Designing a minibinder against a bacterial methylated-DNA--protein-cysteine methyltransferase

Target sequence: MKVIFTSFDSSIGTILLAATSYGLCRLAVSEDMKGFKTELSDTYKTDIVRNNGLLESAAEEIKEYLNGIPVKFKYKLDIKGTSFQRKVWNVLLKIPFGKTLSYKDVAQRINMPLASRAVGNACSRNLLPIIIPCHRVVSSDGCLGGYSSGIEIKKKLLEIEGISLR

Starting binder sequence: MKFKPKFELLEIEAIERGQFYVSLRDRKTGRERDFIAKEKNGKFVVLDENDEEYKFEKEDFEILKEAYEKAWEKYKKEYGLR

Here is the predicted structure of the unmutated complex.
């Protein structure tokens, strides 16, 4: 099984979505299709082939979420990462729609209460934003923290979930 | 003696006592990779995303070991540890 992908437009921009035979492996909000495919081909050492049909159900779940529906994403995930990153991402997956945790809260939940900075780094490495809800992790004072192209998308996702920050 | 490392050290952060999250950029490809640095049986090791010891070139390994030692001393001072 090789890597397949699809793309579609959304209220937060163009969504690029890829999967291996083991599950979803990458989601990007980006206009850079060439960069997306190059990253994946270098990672998996294979051609990246469009297959909208096989990814249709996953794409529809994302579209429903972006319309404000609390979706339980059903597609399996194929995510590589350090044991620490995987612990962090597993905590993120359990944060309910409309709720947030602080970086410190996440560190405490993985029984590494001193690791809040490293938790932030793991969140920034999330290859499946939206599905692994890193946008639901905020600073302890309720500020979004950070800037760059990611902060505007984070604001939009929190707004979709009815979360007011500021 | 000068060394020309393959990787650029981006970040090193404590996750628990004696264990650090490390982010590196491959200078040739620009790709970023993440590792766990710690001591195992008195030996400095750096584990990859599969929890396997990654085999660094001598130049990179020595730079990582020095960074680990500095980060560990900073951590101990910050938290009053020995």
């Amino acid at each position: 099984m090789k890597v397949i992908f699809t793309s579609f437009d959304s209220s937060i921009g163009t969504i690029l979505l890829a999967a291996t035979s083991y599950g979803l492996c990458r989601l990007a909000v980006s206009e850079d299709m060439k960069g997306f495919k190059t990253e994946l081909s270098d990672t998996y050492k294979t051609d990246i082939v469009r297959n909208n049909g096989l990814l249709e159900s996953a794409a529809e779940e994302i579209k429903e979420y972006l319309n404000g529906i609390p979706v339980k994403f059903k597609y399996k995930l194929d995510i590589k990462g350090t044991s620490f990153q995987r612990k962090v991402w597993n905590v993120l997956l359990k944060i309910p729609f409309g709720k947030t945790l602080s970086y410190k809260d996440v560190a405490q939940r993985i029984n590494m209460p001193l690791a809040s900075r490293a938790v932030g780094n793991a969140c920034s490495r999330n290859l499946l934003p939206i599905i692994i809800p890193c946008h639901r992790v905020v600073s302890s004072d309720g500020c979004l923290g950070g800037y760059s192209s990611g902060i505007e998308i984070k604001k939009k996702l929190l707004e979709i979930e009815g979360i007011s920050l500021r | 003696m000068k060394f020309k490392p393959k990787f650029e050290l981006l970040e090193i952060e404590a996750i628990e006592r004696g264990q650090f999250y490390v982010s590196l950029r491959d200078r040739k490809t620009g790709r970023e990779r993440d590792f766990i640095a710690k001591e195992k049986n008195g030996k400095f090791v750096v584990l990859d995303e599969n929890d396997e010891e990654y085999k660094f070139e001598k130049e990179d390994f020595e730079i990582l070991k020095e960074a680990y030692e500095k980060a560990w001393e900073k951590y101990k001072k910050e938290y009053g540890l020995r």

All structures and binding outcomes here are computed, and none has been tested by experiment.

Trial 1 makes D34W, and the variant is predicted to bind worse. The binder's Asp34, on strand 3, hydrogen bonds to the target's Gln85 and forms a salt bridge with its Arg125. Tryptophan is bulky and uncharged, so it probably suits this polar spot poorly, and the model cannot place the variant reliably. The starting design remains the running best.

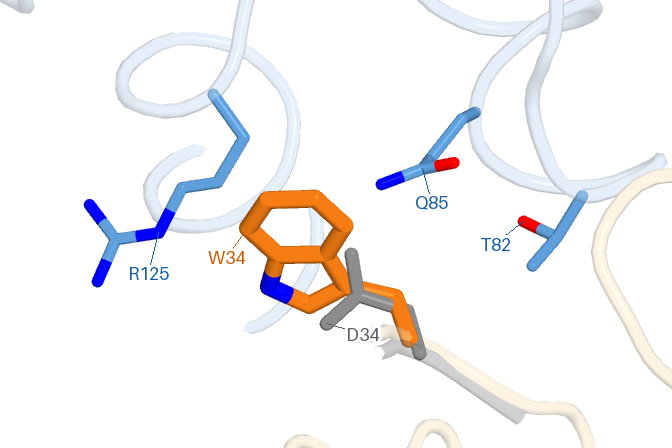
D34W near the target's Thr82, Gln85 and Arg125, with the old side chain gray, the new one orange and target residues blue. Here and below, any dashes link polar atoms that lie close in one sampled model; the text goes by what most predictions agree on, which may be fewer bonds.

Trial 2 pairs I15L with E49D, and the prediction is essentially unchanged. On binder strand 1, leucine keeps isoleucine's contact with the target's Phe84 but loses Ala115. In a binder loop, the shorter Asp49 still lies against the target's Gly81 and keeps a backbone hydrogen bond with its Arg86. Neither mutation is kept.

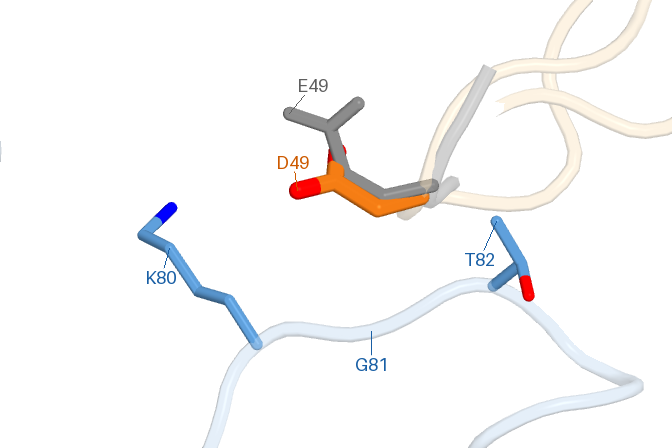
E49D beside the target's Lys80, Gly81 and Thr82.

Trial 3, R31P with E49K, comes out behind in the prediction, with no dependable binding geometry. Proline removes the binder's salt bridge to the target's Asp42 and may distort strand 3, while lysine reverses the charge beside the target's Gly81. Their effects cannot be separated.

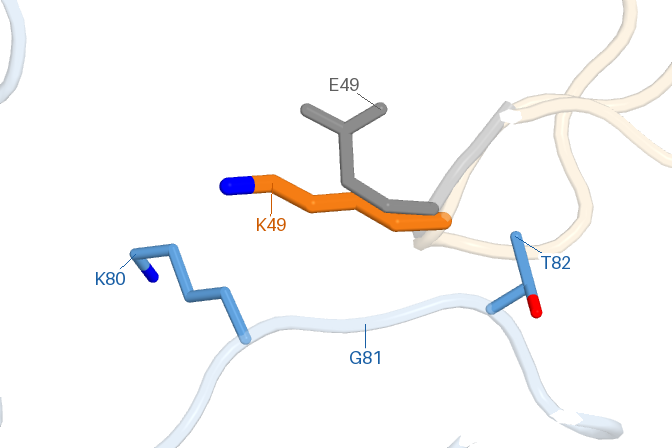
E49K, laid onto the earlier design's pose, near the target's Lys80, Gly81 and Thr82.

Trial 4 combines E49A and D51G for a predicted loss. The binder loop gives up both acidic side chains, including the one that pairs with the target's Arg86, and glycine may loosen its backbone. The variant's placement is too uncertain to confirm either explanation.

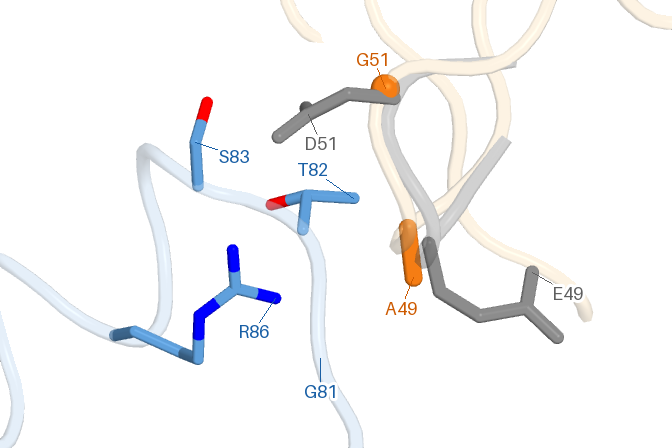
E49A and D51G, laid onto the earlier design's pose, near the target's Gly81, Thr82, Ser83 and Arg86.

In trial 5, E32H with D34T is predicted to bind worse. Both original residues on binder strand 3 form salt bridges with the target's Arg125. No trustworthy complex emerges, plausibly because that arginine loses its negative partners.

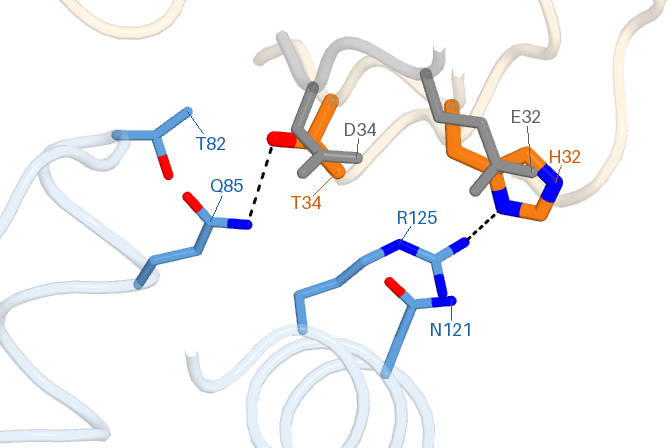
E32H and D34T near the target's Gln85, Asn121 and Arg125.

Trial 6 makes E11N and Y21W and falls behind in the prediction. The binder's Glu11 hydrogen bonds to the target's Asn121, while its Tyr21, on strand 2, sits against the target's Phe84, Gln85, Ala118 and Asn121 and hydrogen bonds to Gln85. Asparagine may be too short or tryptophan too large, but the modelled arrangement is unreliable.

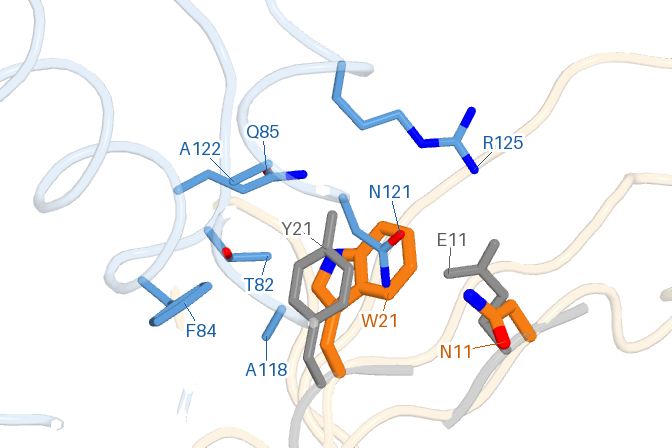
E11N and Y21W near the target's Phe84, Gln85, Ala118 and Asn121.

Trial 7, Y21E with S23Q, gives a predicted gain. The binder's Glu21 gives up the ring's broad packing but hydrogen bonds to both Thr82 and Gln85 of the target. The binder's Gln23 rests against the target's Arg125, where serine made a hydrogen bond. The new polar fit may outweigh packing lost at the target's Leu114 and Ala115. Both mutations enter the running best.

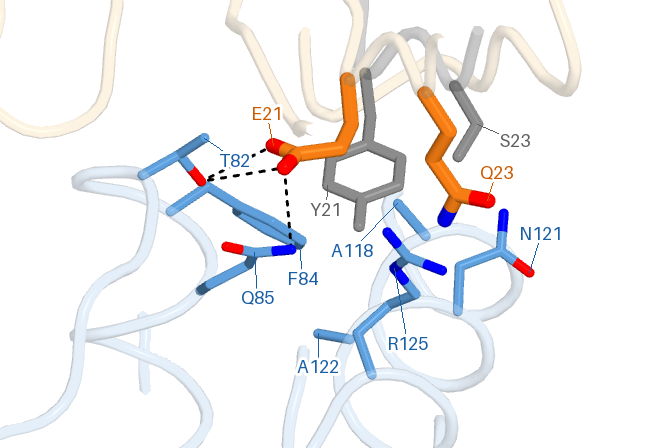
Y21E and S23Q near the target's Thr82, Phe84, Gln85 and Arg125.

Trial 8 adds E32Y and Y79Q, and the design is predicted to bind better. The binder's Tyr32 trades a salt bridge for packing against the target's Arg125, a common arrangement for an aromatic ring and arginine. On the binder's helix, Gln79 only grazes the target's Leu114, which tyrosine contacted. The binder's Glu21 picks up the target's Phe84, while its Asp51 loses the bridge to Arg86. The source of the gain is unclear, and both mutations carry forward.

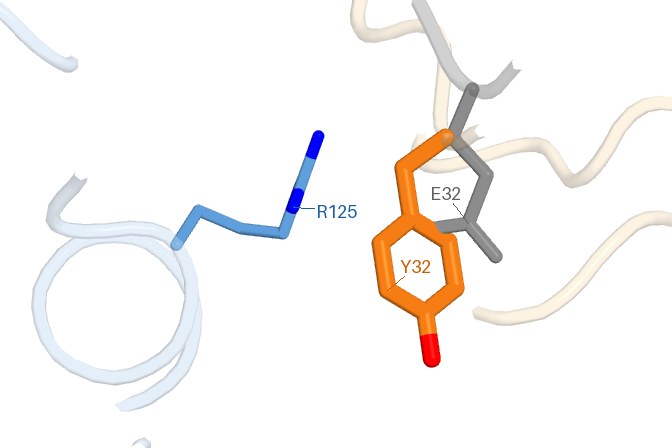
E32Y beside the target's Arg125.

With E13V and Y75L, trial 9 comes out ahead in the prediction. Valine, well suited to a strand, keeps binder position 13 against the target's Arg117 and Ala118. It cannot form a salt bridge with Arg117, but the binder's Glu11 takes over that role and also hydrogen bonds to the target's Asn121. Binder position 75 goes from a marginal contact with the target's Leu114 to no lasting contact. Both mutations join the running best.

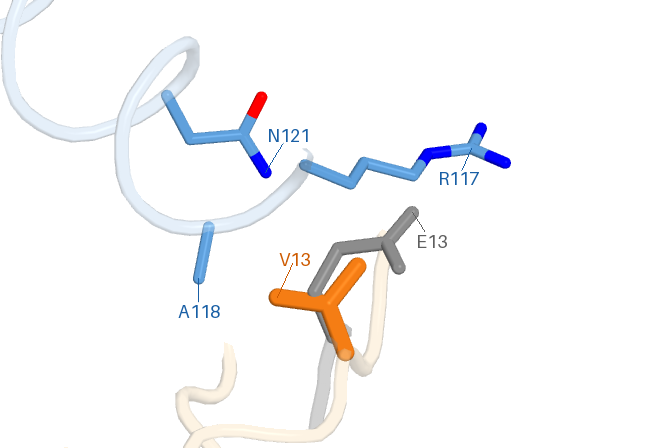
E13V against the target's Arg117, Ala118 and Asn121.

Trial 10 makes Y32E and K43E, a predicted loss. The binder's Glu32 regains its salt bridge with the target's Arg125, and its Asp51 again pairs with Arg86, though its Gln23 stops packing against Asn121. Binder position 43, on strand 4, has no stable target contact either way. These contacts do not readily explain the outcome, and the pair is dropped.

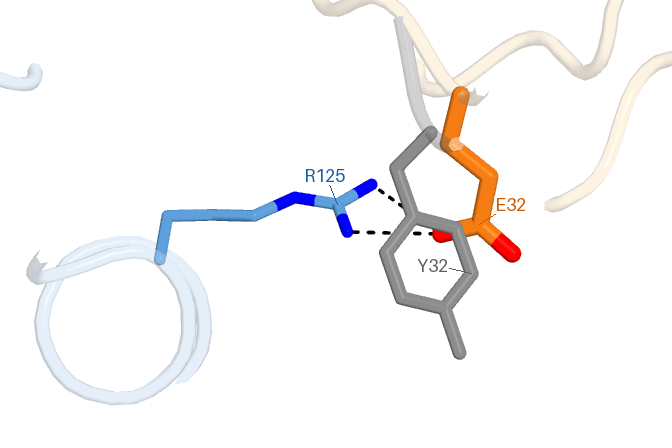
Y32E next to the target's Arg125.

Trial 11 pairs Y32E with P5E and is predicted to bind better. The Arg125 salt bridge returns, while position 5, in a binder loop, makes no sustained target contact. The binder's Val13, Ile15 and Glu21 gain packing with the target's Asn121, Met112 and Thr82, respectively, although its Glu11 loses its polar bonds and its Ile15 leaves Ala115. Since Y32E also appears in trial 10, the accompanying mutation seems to matter, perhaps indirectly. This design becomes the running best.

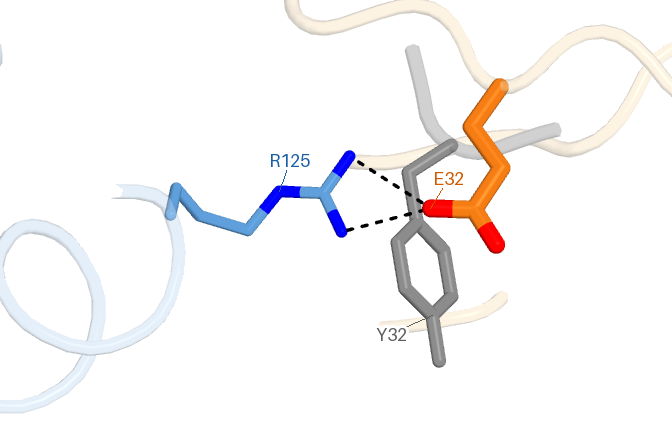
Y32E facing the target's Arg125.

Trial 12 tests E49R alone and yields a predicted gain. Like glutamate, the binder's Arg49 lies along the target's Lys80 and Gly81, with a backbone-to-backbone hydrogen bond to Gly81. Elsewhere the binder's Arg31 gains packing with the target's Asp42. Arg49 brings positive charge near the target's Arg125, so simple charge matching does not account for the result. The mutation is kept.

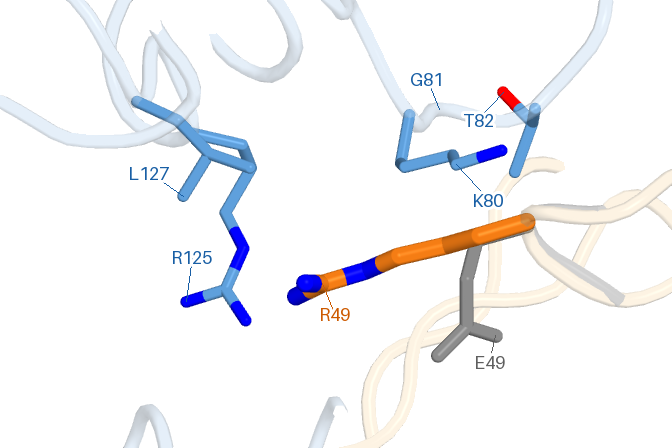
E49R near the target's Lys80, Gly81, Thr82 and Arg125.

Trial 13, E32D with N50D, is predicted to bind worse. The binder's Asp32 preserves the bridge to the target's Arg125, and its Asp50 turns a faint contact with the target's Lys80 into a salt bridge. However, the binder's Arg49 loses its backbone hydrogen bond to Gly81. The exposed ion pair may be worth less than that backbone pairing.

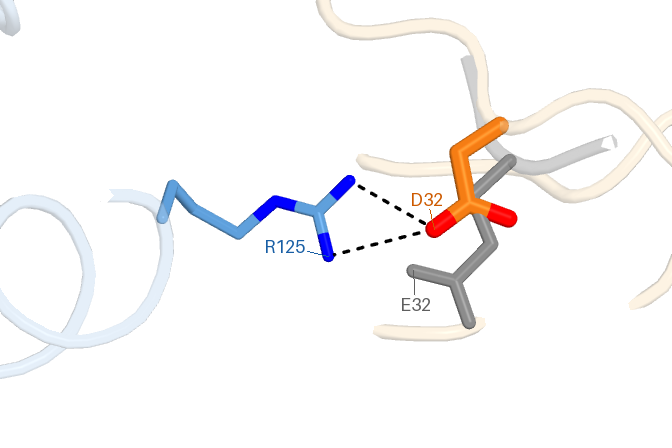
E32D beside the target's Arg125.

D51K and L75I put trial 14 behind in the prediction. The binder's Lys51 replaces a salt bridge to the target's Arg86 with like charges at close range, a likely penalty. On the binder's helix, Leu75 now sits against the target's Leu114, which isoleucine hardly reaches. New packing by the binder's Ile36 and Trp72 apparently does not compensate.

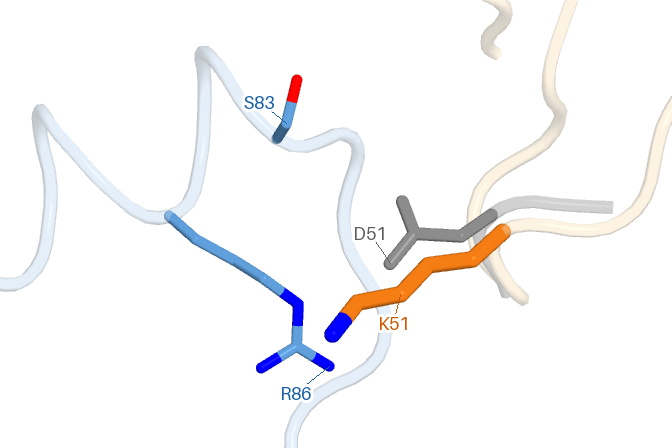
D51K near the target's Ser83 and Arg86.

Trial 15 makes V13I and V45I, with no appreciable predicted change. The binder's Ile13 meets the target's Arg117, Ala118 and Asn121 just as valine does, so its extra carbon seems to add little. Binder position 45, on strand 4, stays out of steady contact. The running best stands.

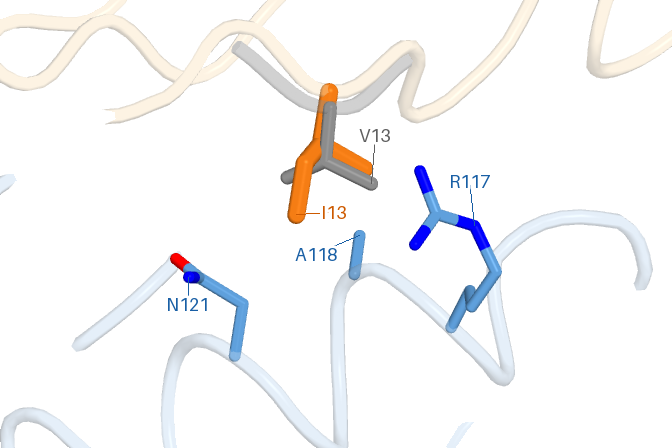
V13I against the target's Arg117, Ala118 and Asn121.

Trial 16 combines D34T and R49F, a large predicted loss. The binder's Thr34 touches the target's Thr82 and Gln85 but makes neither aspartate's hydrogen bond to Gln85 nor its bridge to Arg125. The binder's Phe49 stays against the target's Lys80 and Gly81, but its backbone bonds to Arg86 instead of Gly81. The binder's Glu21 also leaves the target's Thr82, and new polar contacts elsewhere do not rescue the design.

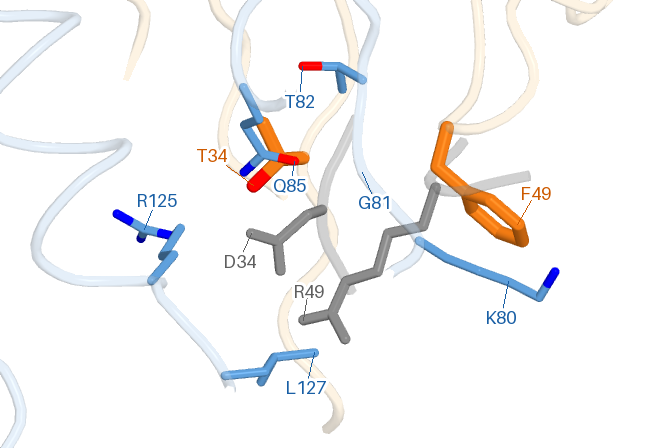
D34T and R49F near the target's Lys80, Gly81, Thr82, Gln85 and Arg125.

In trial 17, D34S with L81M is predicted to bind far worse. The binder's Ser34 keeps the hydrogen bond to the target's Gln85 but loses the Arg125 salt bridge, and the binder's Gln23 no longer bonds to Asn121. Methionine at binder loop position 81 contacts the target's Leu114 as leucine does. The missing negative charge is the likelier cause, consistent with every other replacement of the binder's Asp34.

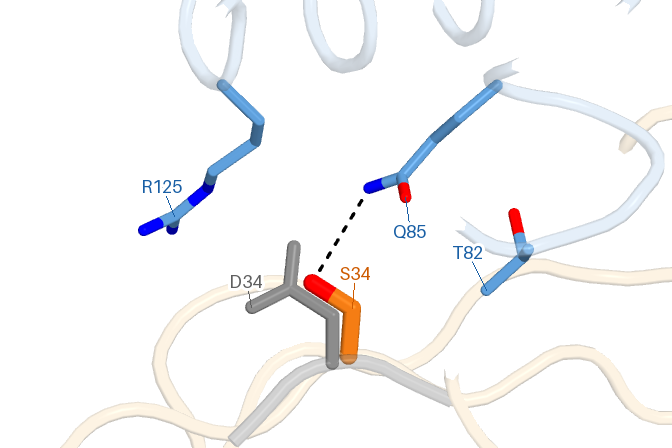
D34S near the target's Thr82, Gln85 and Arg125.

Trial 18, V13P with R49D, comes out far behind in the prediction and has no convincing docked position. Proline lacks a backbone NH and may disrupt binder strand 1 where it meets the target's Arg117, Ala118 and Asn121. Aspartate reverses the predicted beneficial charge change at binder position 49, although it is tolerated in trial 2. Either mutation could contribute.

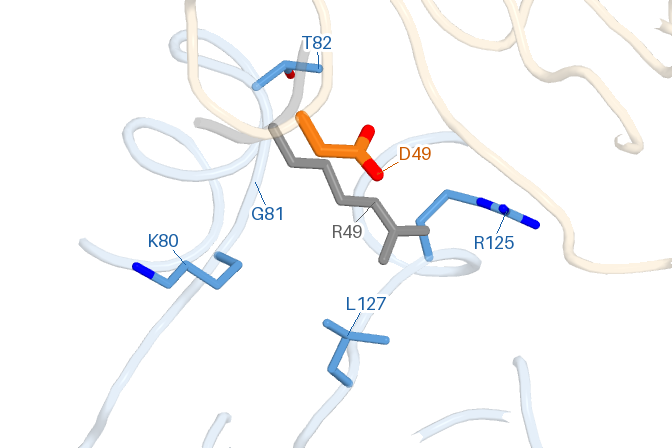
R49D, laid onto the earlier design's pose, near the target's Lys80, Gly81, Thr82 and Arg125.

The best design overall is that of trial 12, carrying P5E, E13V, Y21E, S23Q, E49R, Y75L and Y79Q. It is predicted to bind far better than the start, with a confidently modelled interface.

Final binder sequence: MKFKEKFELLEIVAIERGQFEVQLRDRKTGRERDFIAKEKNGKFVVLDRNDEEYKFEKEDFEILKEAYEKAWEKLKKEQGLR

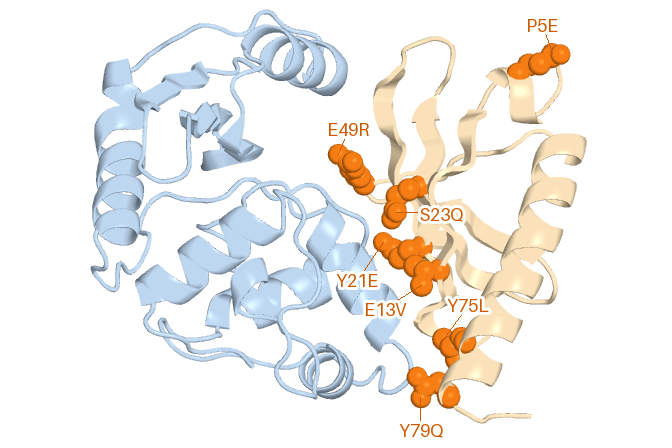
The final complex, with the target pale blue, the binder pale orange and side chains that differ from the start as orange spheres.

The predictions favor a binder that meets the target's arginines with acidic side chains. The strongest case is the binder's Asp34, which links the target's Gln85 and Arg125. The binder's Glu32 also pairs with Arg125, though tyrosine can serve there, while its Asp51 pairs with Arg86 and its Glu78 with Arg117. Polar side chains at binder positions 21 and 23, glutamate and glutamine, hydrogen bond to the target's Thr82 and Asn121.

Around these, the predictions favor modest aliphatic side chains: valine or isoleucine at binder position 13 against the target's Ala118, isoleucine or leucine at 15 against Phe84, and leucine at 75 and 81 against Leu114. Arginine is preferred at binder position 49, with its backbone paired to the target's Gly81. The changes to avoid, mostly judged from paired mutations, are replacing the binder's Asp34, putting proline in its contacting strands, placing lysine opposite the target's Arg86, and adding a salt bridge at the cost of the loop's backbone hydrogen bond.